The starting design is a 94-residue minibinder that lays its β-sheet against an EthD domain-containing protein from a Spirochaetota bacterium.

Target sequence: MMKVYTLHKLKKGSTMEDYKKWSPEDQRVNHEHPLVKSFEVYEVIGADKNTLPEIPLGKDAPFDVIEITEVESWEDFVKLCKDDKLEEIEKTWTEKFLDEDSLVVIAVRKI

Starting binder: SELVASVLRLVRAALADPDPPPETVTGPRDEGEAALRALDAAPDMRIVLQLVARFPGQGVAVVLATLESRATGRRAWVRLVQDPDEVEVRVRPS

Folding the sequences together gives this model.
């Protein structure tokens, strides 16, 4: 069992309000996929990684959105990435909502 | 390489025709980077959006890109998925 964290800022010109209107469709498509064990989407409402005392706390979070996709294996993750059923959601996400320069993708396994 | 020629041909077709069906090609996993470089170098188009997620310890990479024709402004969407065995490239009009 593994999770893939996808963290990003919203694209300039888009808003969290617009993202929240679209996100339920994204979640529905992912939840219906047999390889997706869970899919959760979070709005970042604050961040404090201040290791320097002169930087204001929580002012400028590095991400706006965190998506967490759970799959059983790397093989299932690859199958998911190739799945045409997700194509339209991925296209909309990248074109309307993703600030691609902010993107971080982290794959994790429970210890 | 055969994959590189195929990807260029598919992207050019998608940029020229407003409604071709999506097409998928596969090839040797080590030719995926060459295909992306060829798209970036092609004088008739430009990459206007590119997302890259790489997991080198697992032999996996995912690239989503939008190409734009310099002549017409039409766009094509490209999905490249590399796994330990092969690379798959899917192309459609955007």
């Amino acid at each position: 069992m593994m999770k893939v964290y996808t963290l990003h800022k919203l694209k300039k010109g888009s808003t969290m309000e617009d993202y929240k209107k679209w996100s339920p469709e994204d979640q529905r498509v992912n939840h219906e996929h047999p390889l997706v064990k869970s899919f959760e989407v979070y709005e970042v409402i604050g961040a404090d990684k201040n290791t320097l005392p002169e930087i204001p706390l929580g002012k400028d979070a590095p991400f706006d959105v965190i998506e967490i996709t759970e799959v059983e294996s790397w093989e299932d993750f690859v199958k998911l990435c190739k799945d045409d059923k997700l194509e339209e959601i991925e296209k909309t996400w990248t074109e309307k909502f993703l600030d691609e320069d902010s993107l971080v993708v982290i794959a994790v396994r429970k210890i | 390489s055969e994959l590189v020629a195929s990807v260029l041909r598919l992207v050019r077709a998608a940029l020229a025709d407003p409604d071709p069906p999506p097409e998928t090609v596969t090839g040797p996993r080590d030719e995926g980077e060459a295909a992306l470089r060829a798209l970036d170098a092609a004088p008739d188009m430009r990459i206007v959006l590119q997302l890259v997620a790489r997991f080198p310890g697992q032999g996996v990479a995912v690239v989503l890109a939008t190409l734009e024709s310099r002549a017409t402004g039409r766009r094509a969407w490209v999905r490249l998925v590399q796994d330990p065995d092969e690379v798959e490239v899917r192309v459609r009009p955007s």

Binder residues Leu51, Phe55 and Val60 cover a hydrophobic surface that includes target Trp74, Phe77, Trp93 and Val105. Farther across the sheet, binder Arg79, Arg90 and Arg92 face the target's acidic Asp84, Glu87 and Glu88. All structures and binding effects here are computed, not measured.

## Variant 1

Q: Binder Val52, Gly57 and Gly59 make no lasting target contact. How do Val52 to Glu, Gly57 to Ala and Gly59 to Asp look for binding?

A: Very poor; predicted binding deteriorates sharply. No reliable bound arrangement emerges. Replacing glycines and adding charges to strands may disturb the fold, but no single mutation can be blamed.

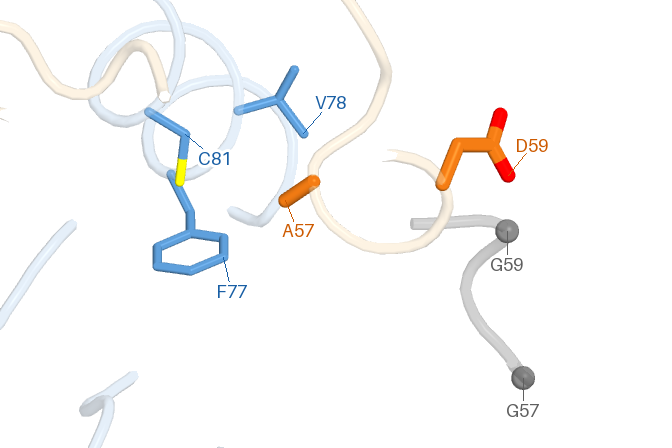
Gly57 to Ala and Gly59 to Asp are overlaid on the earlier pose near target Phe77, Val78 and Cys81, with old side chains gray, new ones orange and target residues blue. In every panel, a dashed line is a polar contact in that particular model; a bond that most other predictions lack is treated as absent in the text.

## Variant 2

Q: Binder Arg92 forms salt bridges with target Glu87 and Glu88. Is Arg92 to Leu likely to harm binding?

A: No, it is predicted to be neutral, and the starting design remains the current lead. Leucine only grazes target Glu87, Glu88 and Lys91, while binder Trp77 gains contact with target Glu90. The salt bridges may be worth little because water competes for the charges.

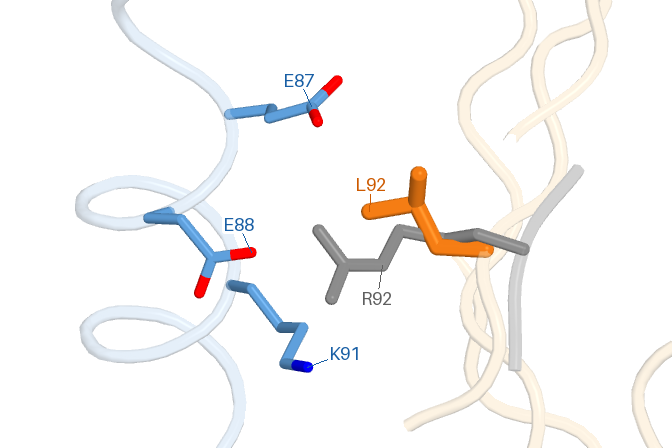
Arg92 to Leu is shown beside target Glu87, Glu88 and Lys91.

## Variant 3

Q: Binder Ala53, on the second strand, rests against target Val105. Does Ala53 to Arg undermine what the current lead does well?

A: Yes, it undermines predicted binding. Arginine pairs with target Glu90 and touches Leu103 and Val105. Here, the salt bridge may not repay the cost of fitting a bulky, charged group beside hydrophobic residues.

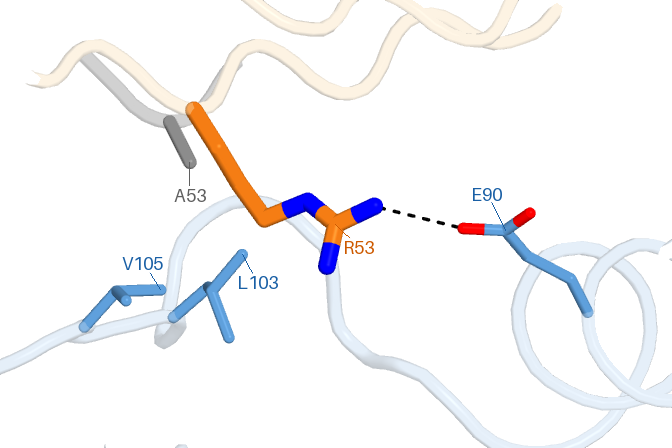
Ala53 to Arg is shown with target Glu90, Leu103 and Val105.

## Variant 4

Q: Binder Gln50 only brushes target Glu100. What would you expect from Gln50 to Arg?

A: Expect stronger binding, probably; this becomes the current lead. Arginine also just brushes Glu100, so direct contacts do not explain the gain. Longer-range attraction between opposite charges may contribute.

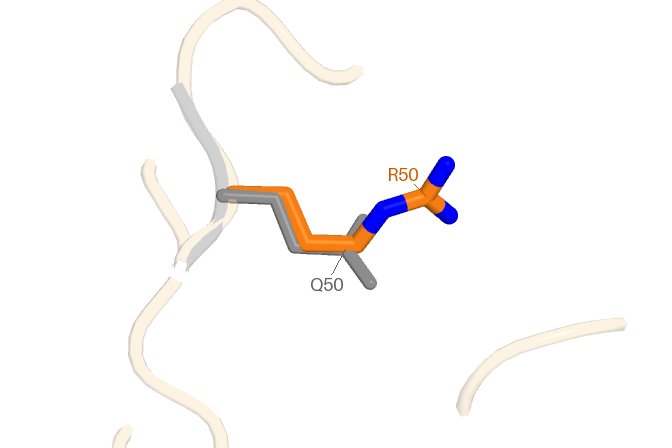
Gln50 to Arg is shown with no target residue near enough to draw.

## Variant 5

Q: Binder Leu51 touches target Trp93, Leu98 and Leu103, Ala53 touches target Val105, and Ala65 has no steady partner. Do Leu51 to Met, Ala53 to Arg and Ala65 to Leu improve binding, or are they a liability?

A: They improve predicted binding, and all carry forward. Met51 keeps leucine's partners and adds target Thr94, Arg53 lies against target Trp93 and Val105, and Leu65 still has no steady partner. Binder Arg50 gains a backbone hydrogen bond to target Glu100. Flexible methionine may help accommodate the arginine that was unfavorable alone, though the contributions cannot be separated.

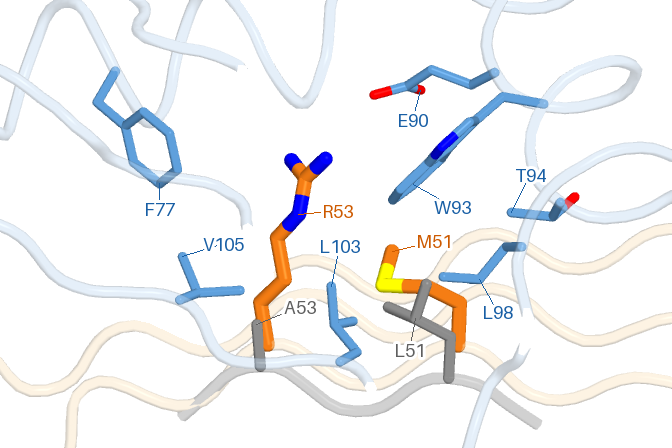
Leu51 to Met and Ala53 to Arg appear with target Trp93, Thr94, Leu98, Leu103 and Val105.

## Variant 6

Q: Binder Met51 sits in the target's Trp93 patch, Val62 touches target Cys81, and Arg92 pairs with target Glu87. Do Met51 to Gln, Val62 to Trp and Arg92 to Asn strengthen binding?

A: No, modelled binding gets much weaker. Gln51 loses target Thr94, although Trp62 hydrogen-bonds to the Cys81 backbone and Asn92 to Glu87. Binder Phe55 loses target Ala107. Burying a polar amide, wedging in a large ring, or both may be responsible.

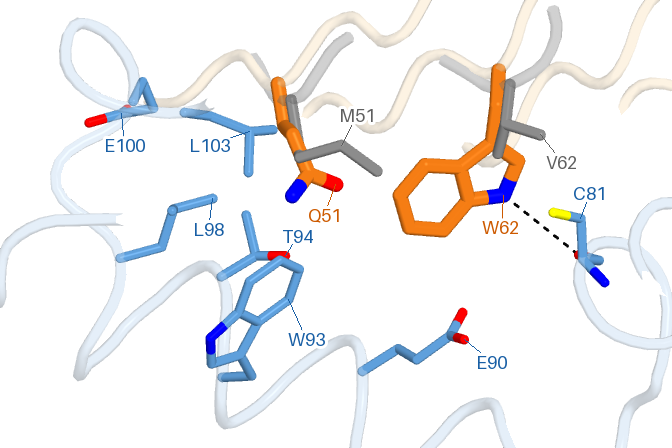
Met51 to Gln and Val62 to Trp appear with target Cys81, Glu90, Trp93, Leu98 and Leu103.

## Variant 7

Q: Binder Arg53 lies against target Trp93 and Val105. How does Arg53 to Gln look for binding?

A: Unremarkable, with predicted binding about unchanged, so arginine stays. Glutamine keeps only the Val105 contact, suggesting that a positive charge is not essential here.

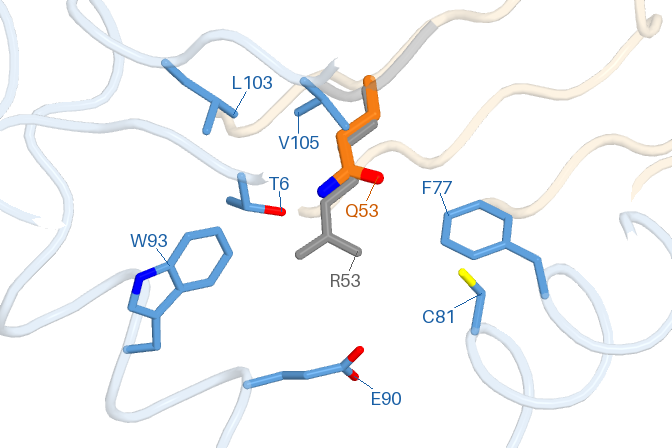
Arg53 to Gln is shown with target Thr6, Glu90, Trp93 and Val105.

## Variant 8

Q: Binder Leu49 touches target Thr94 and Glu95, Asp83 meets target Val78 and Lys82, and Arg90 pairs with target Asp84 and Glu87. Are Leu49 to Asn, Asp83 to Gly and Arg90 to Trp likely to be harmful?

A: Yes, they are predicted to be very harmful. Asn49 hydrogen-bonds to target Lys11, but Gly83 loses contact and Trp90 merely rests on Glu87. Removing the salt bridges at both positions plausibly contributes.

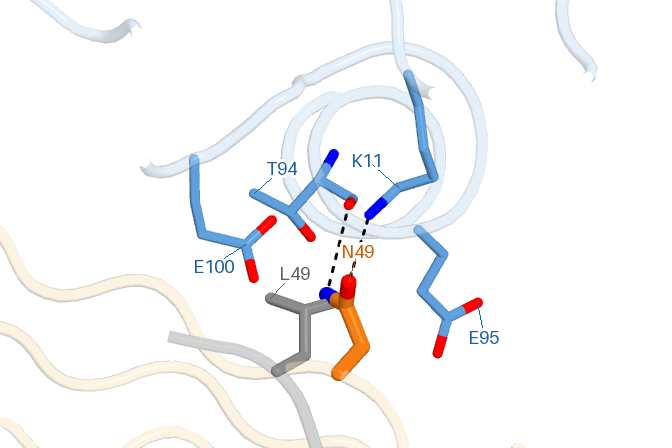
Leu49 to Asn is shown with target Lys11, Thr94, Glu95 and Glu100.

## Variant 9

Q: Binder Val52 grazes target Leu103, Trp77 lies on target Glu87 and Lys91, and Arg79 bonds to the target's Lys82 backbone and Asp84. Do Val52 to Trp, Trp77 to Arg and Arg79 to Trp undermine the current lead?

A: Yes, predicted binding suffers severely. The variant finds no dependable placement, so its contacts are unknown. Swapping ring and charge along the fourth strand may spoil its match to the target.

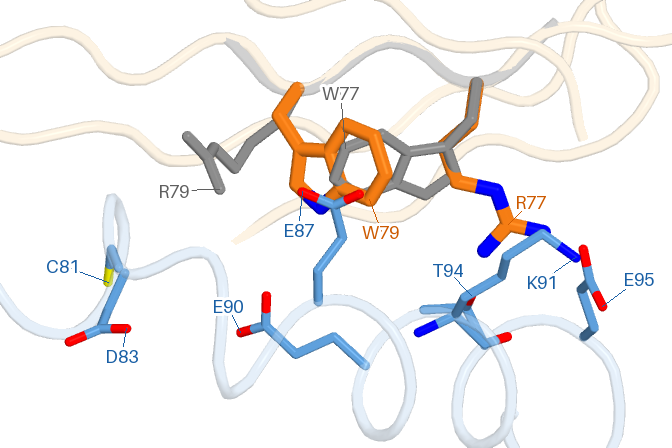
Trp77 to Arg and Arg79 to Trp are overlaid on the earlier pose near target Cys81, Glu87, Glu90 and Lys91.

## Variant 10

Q: Binder Leu49 touches target Thr94 and Glu95, Gln58 hydrogen-bonds to target Trp74, and Leu64 skims target Glu90 and Thr94. What would you expect from Leu49 to Glu, Gln58 to Lys and Leu64 to Phe?

A: Expect roughly unchanged binding; none is kept. Glu49 pairs with target Lys11 and Phe64 presses on Glu90, but Lys58 loses the hydrogen bond and sits near the target's like-charged Arg109. Gains and losses may cancel.

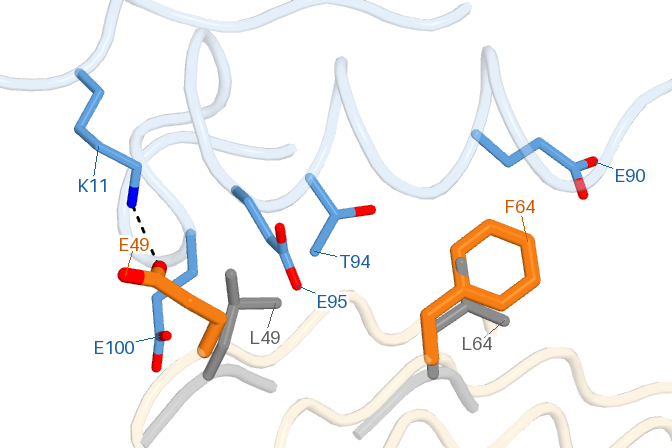
Leu49 to Glu and Leu64 to Phe appear with target Lys11, Glu90, Thr94 and Glu95.

## Variant 11

Q: Binder Gln58, in a loop, touches and hydrogen-bonds to target Trp74. Does Gln58 to Leu improve binding, or is it a liability?

A: It is a predicted liability. Leucine still touches Trp74, but its side chain cannot hydrogen-bond. Binder Val60 also loses target Phe77, and binder Asp83 loses target Val78, suggesting that a polar residue helps seat this region.

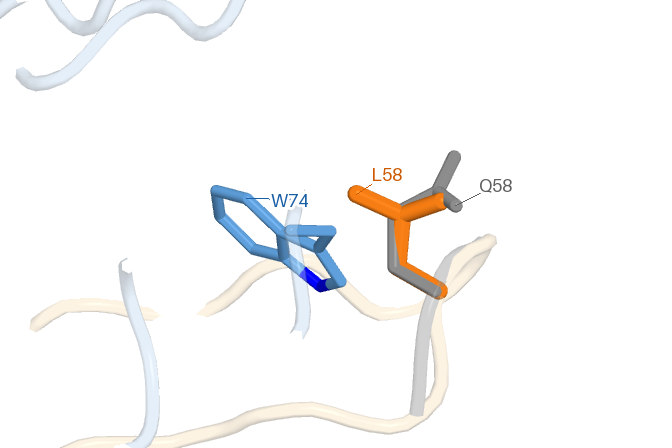
Gln58 to Leu is shown beside target Trp74.

## Variant 12

Q: Binder Phe55 nestles among target Trp74, Phe77, Val105 and Ala107. Does Phe55 to Leu strengthen binding?

A: No, computed binding gets far weaker. Leucine misses Ala107, while binder Met51 loses target Trp93 and binder Val60 loses target Phe77. Hydrophobicity alone seems insufficient: the broad aromatic ring probably fills this site and steadies neighboring contacts.

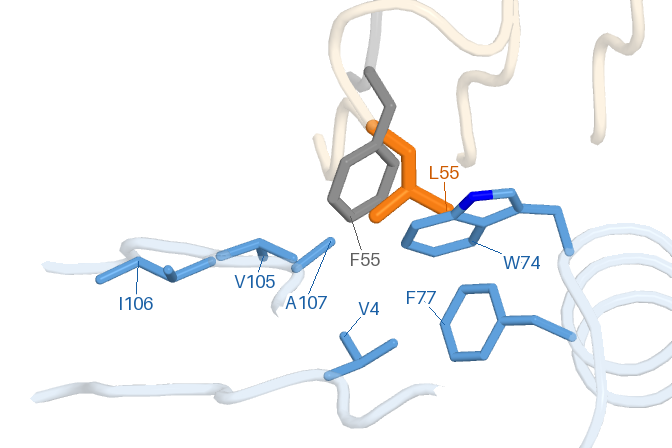
Phe55 to Leu is shown among target Trp74, Phe77, Val105 and Ala107.

## Variant 13

Q: Binder Leu49 rests on Thr94 and Glu95 in a target helix. How does Leu49 to Ala look for binding?

A: Promising: predicted binding improves, making this the current lead. Alanine keeps both partners. Binder Arg50 gains a salt bridge with target Glu100, Arg53 hydrogen-bonds to target Thr6, and Leu64 settles on target Glu90, though binder Glu86 loses its bridge to target Lys82. The smaller side chain may let the sheet fit more snugly.

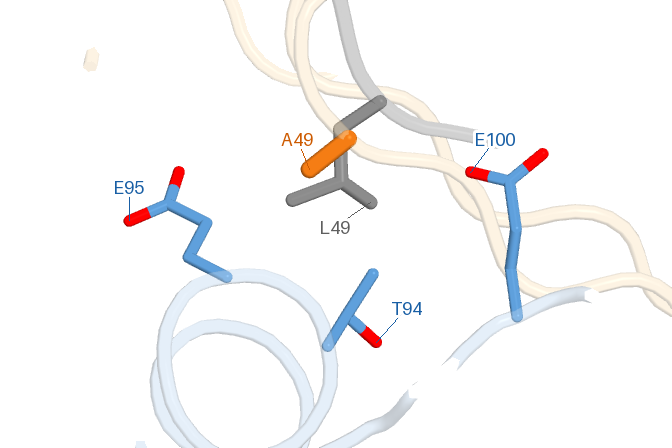
Leu49 to Ala is shown with target Thr94, Glu95 and Glu100.

## Variant 14

Q: Binder Ala49 touches target Thr94 and Glu95, Arg50 pairs with target Glu100, and Arg79 holds target Lys82 and Asp84. Are Ala49 to Gly, Arg50 to Lys and Arg79 to Lys likely to be harmful?

A: Yes, a large loss is predicted. Gly49 gives up alanine's contacts, Lys50 has only a backbone hydrogen bond to Glu100, and Lys79 switches to target Glu90 and the Cys81 backbone. Glycine may loosen the strand, and lysine keeps arginine's charge without its hydrogen-bonding geometry; either could matter.

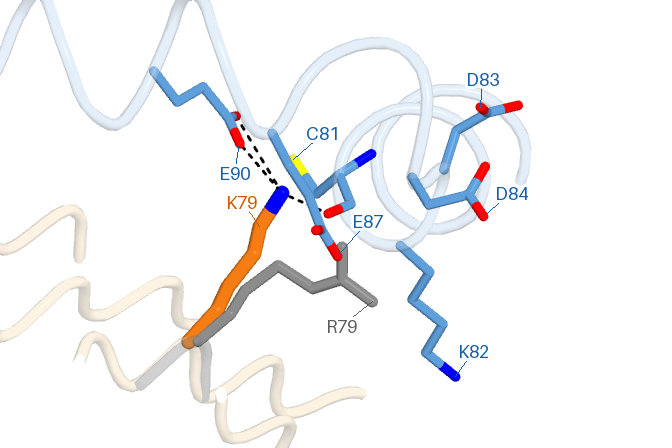
Arg79 to Lys is shown with target Cys81, Lys82, Asp84 and Glu90.

## Variant 15

Q: Binder Glu88 leans on target Lys82. Does Glu88 to Gln undermine the current lead?

A: No, predicted binding keeps pace, though the mutation is not retained. Similarly shaped glutamine makes the same contact, so the negative charge appears dispensable.

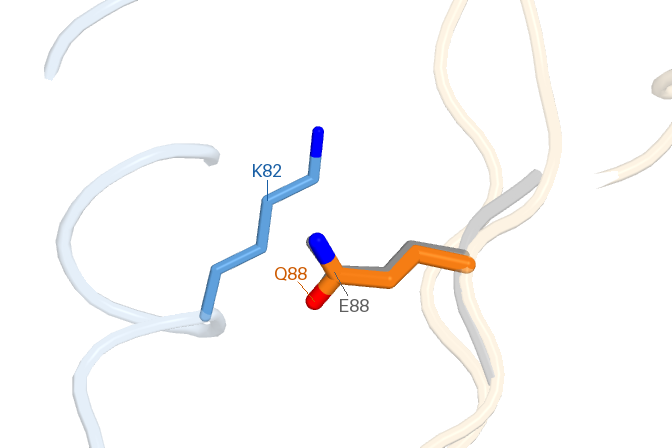
Binder Glu88 to Gln is shown beside target Lys82.

## Variant 16

Q: Binder Arg92 pairs with target Glu87 and Glu88. What would you expect from Arg92 to Gln?

A: Expect about the same binding, so the current lead stands. Glutamine scarcely reaches Glu87, which gains a salt bridge with binder Arg79. As with leucine earlier, the interface seems able to spare this arginine.

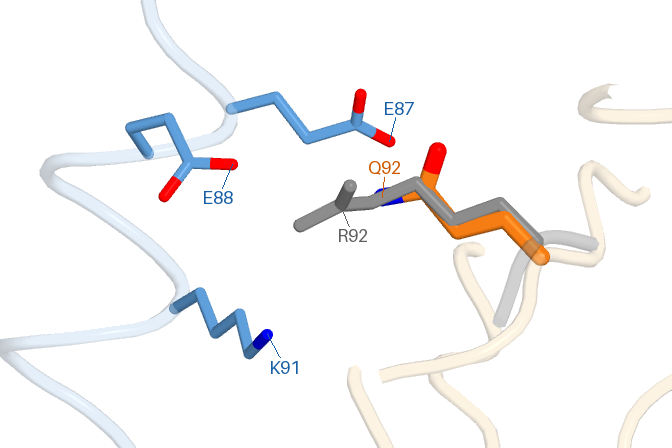
Arg92 to Gln is shown with target Glu87, Glu88 and Lys91.

## Variant 17

Q: Binder Met51 and Phe55 cover the patches around target Trp93 and Trp74, and Val62 touches target Cys81. Do Met51 to Val, Phe55 to Ser and Val62 to Ile improve binding, or are they a liability?

A: They are a major predicted liability. Val51 retains only target Leu98 and Ser55 only hydrogen-bonds to Trp74, although Ile62 adds target Lys82. Lost hydrophobic coverage is the likely cause, consistent with Phe55 to Leu.

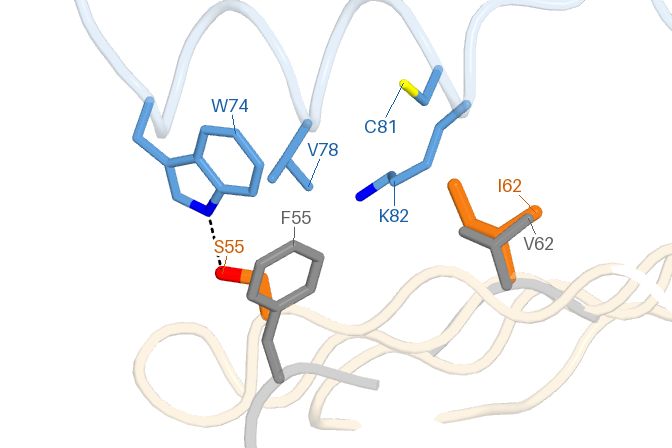
Phe55 to Ser and Val62 to Ile appear near target Trp74, Val78, Cys81 and Lys82, with the old binder overlaid on the new pose.

## Variant 18

Q: Binder Arg79 holds target Lys82 and Asp84, binder Glu88 touches that same lysine, and binder Arg92 pairs with target Glu87 and Glu88. Do Arg79 to Met, Glu88 to Tyr and Arg92 to Asp strengthen binding?

A: No, predicted binding gets much weaker. No trustworthy complex emerges to explain why. Removing arginines and adding an acid opposite an acidic surface may turn attraction into repulsion.

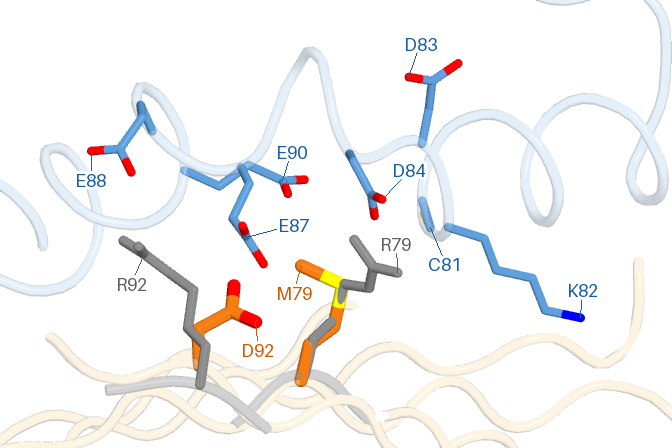
Arg79 to Met and Arg92 to Asp are overlaid on the earlier pose near target Lys82, Asp84, Glu87 and Glu88.

## What this target wants

The best design is variant 13: SELVASVLRLVRAALADPDPPPETVTGPRDEGEAALRALDAAPDMRIVARMVRRFPGQGVAVVLLTLESRATGRRAWVRLVQDPDEVEVRVRPS

It carries Leu49 to Ala, Gln50 to Arg, Leu51 to Met, Ala53 to Arg and Ala65 to Leu. Its interface is confidently modelled, and its predicted binding is far better than the starting design's.

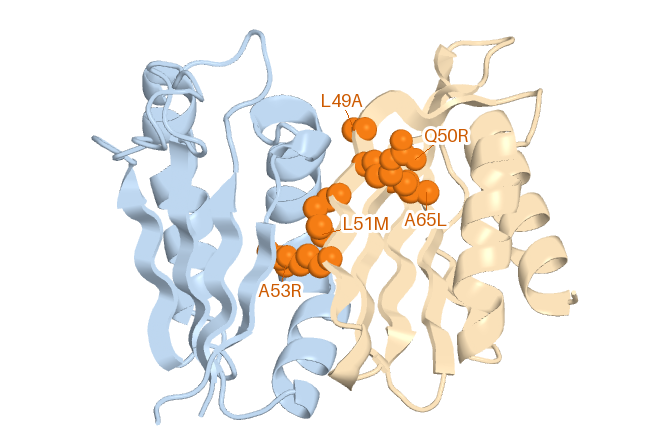
The whole final complex shows the target in pale blue, the binder in pale orange, and side chains that differ from the start as orange spheres.

The predictions favor a well-filled hydrophobic center, with aromatic phenylalanine at binder position 55 and a long nonpolar side chain such as methionine at 51, alongside valines at 60 and 62. Around it, they favor small alanine at 49, arginine at 50 facing target Glu100, and glutamine over leucine at 58. Position 53 accepts arginine or glutamine once Met51 and Leu65 are present.

Against the target's charged stretch, the predictions favor keeping binder Trp77, Arg79, Asp83 and Arg90, although these change only in groups, leaving their individual importance uncertain. Binder positions 88 and 92 each tolerate losing their charge. The changes to avoid are shrinking the central hydrophobic residues or making them polar and, more tentatively, stripping several salt bridges at once or pointing an acid at the target's acidic patch.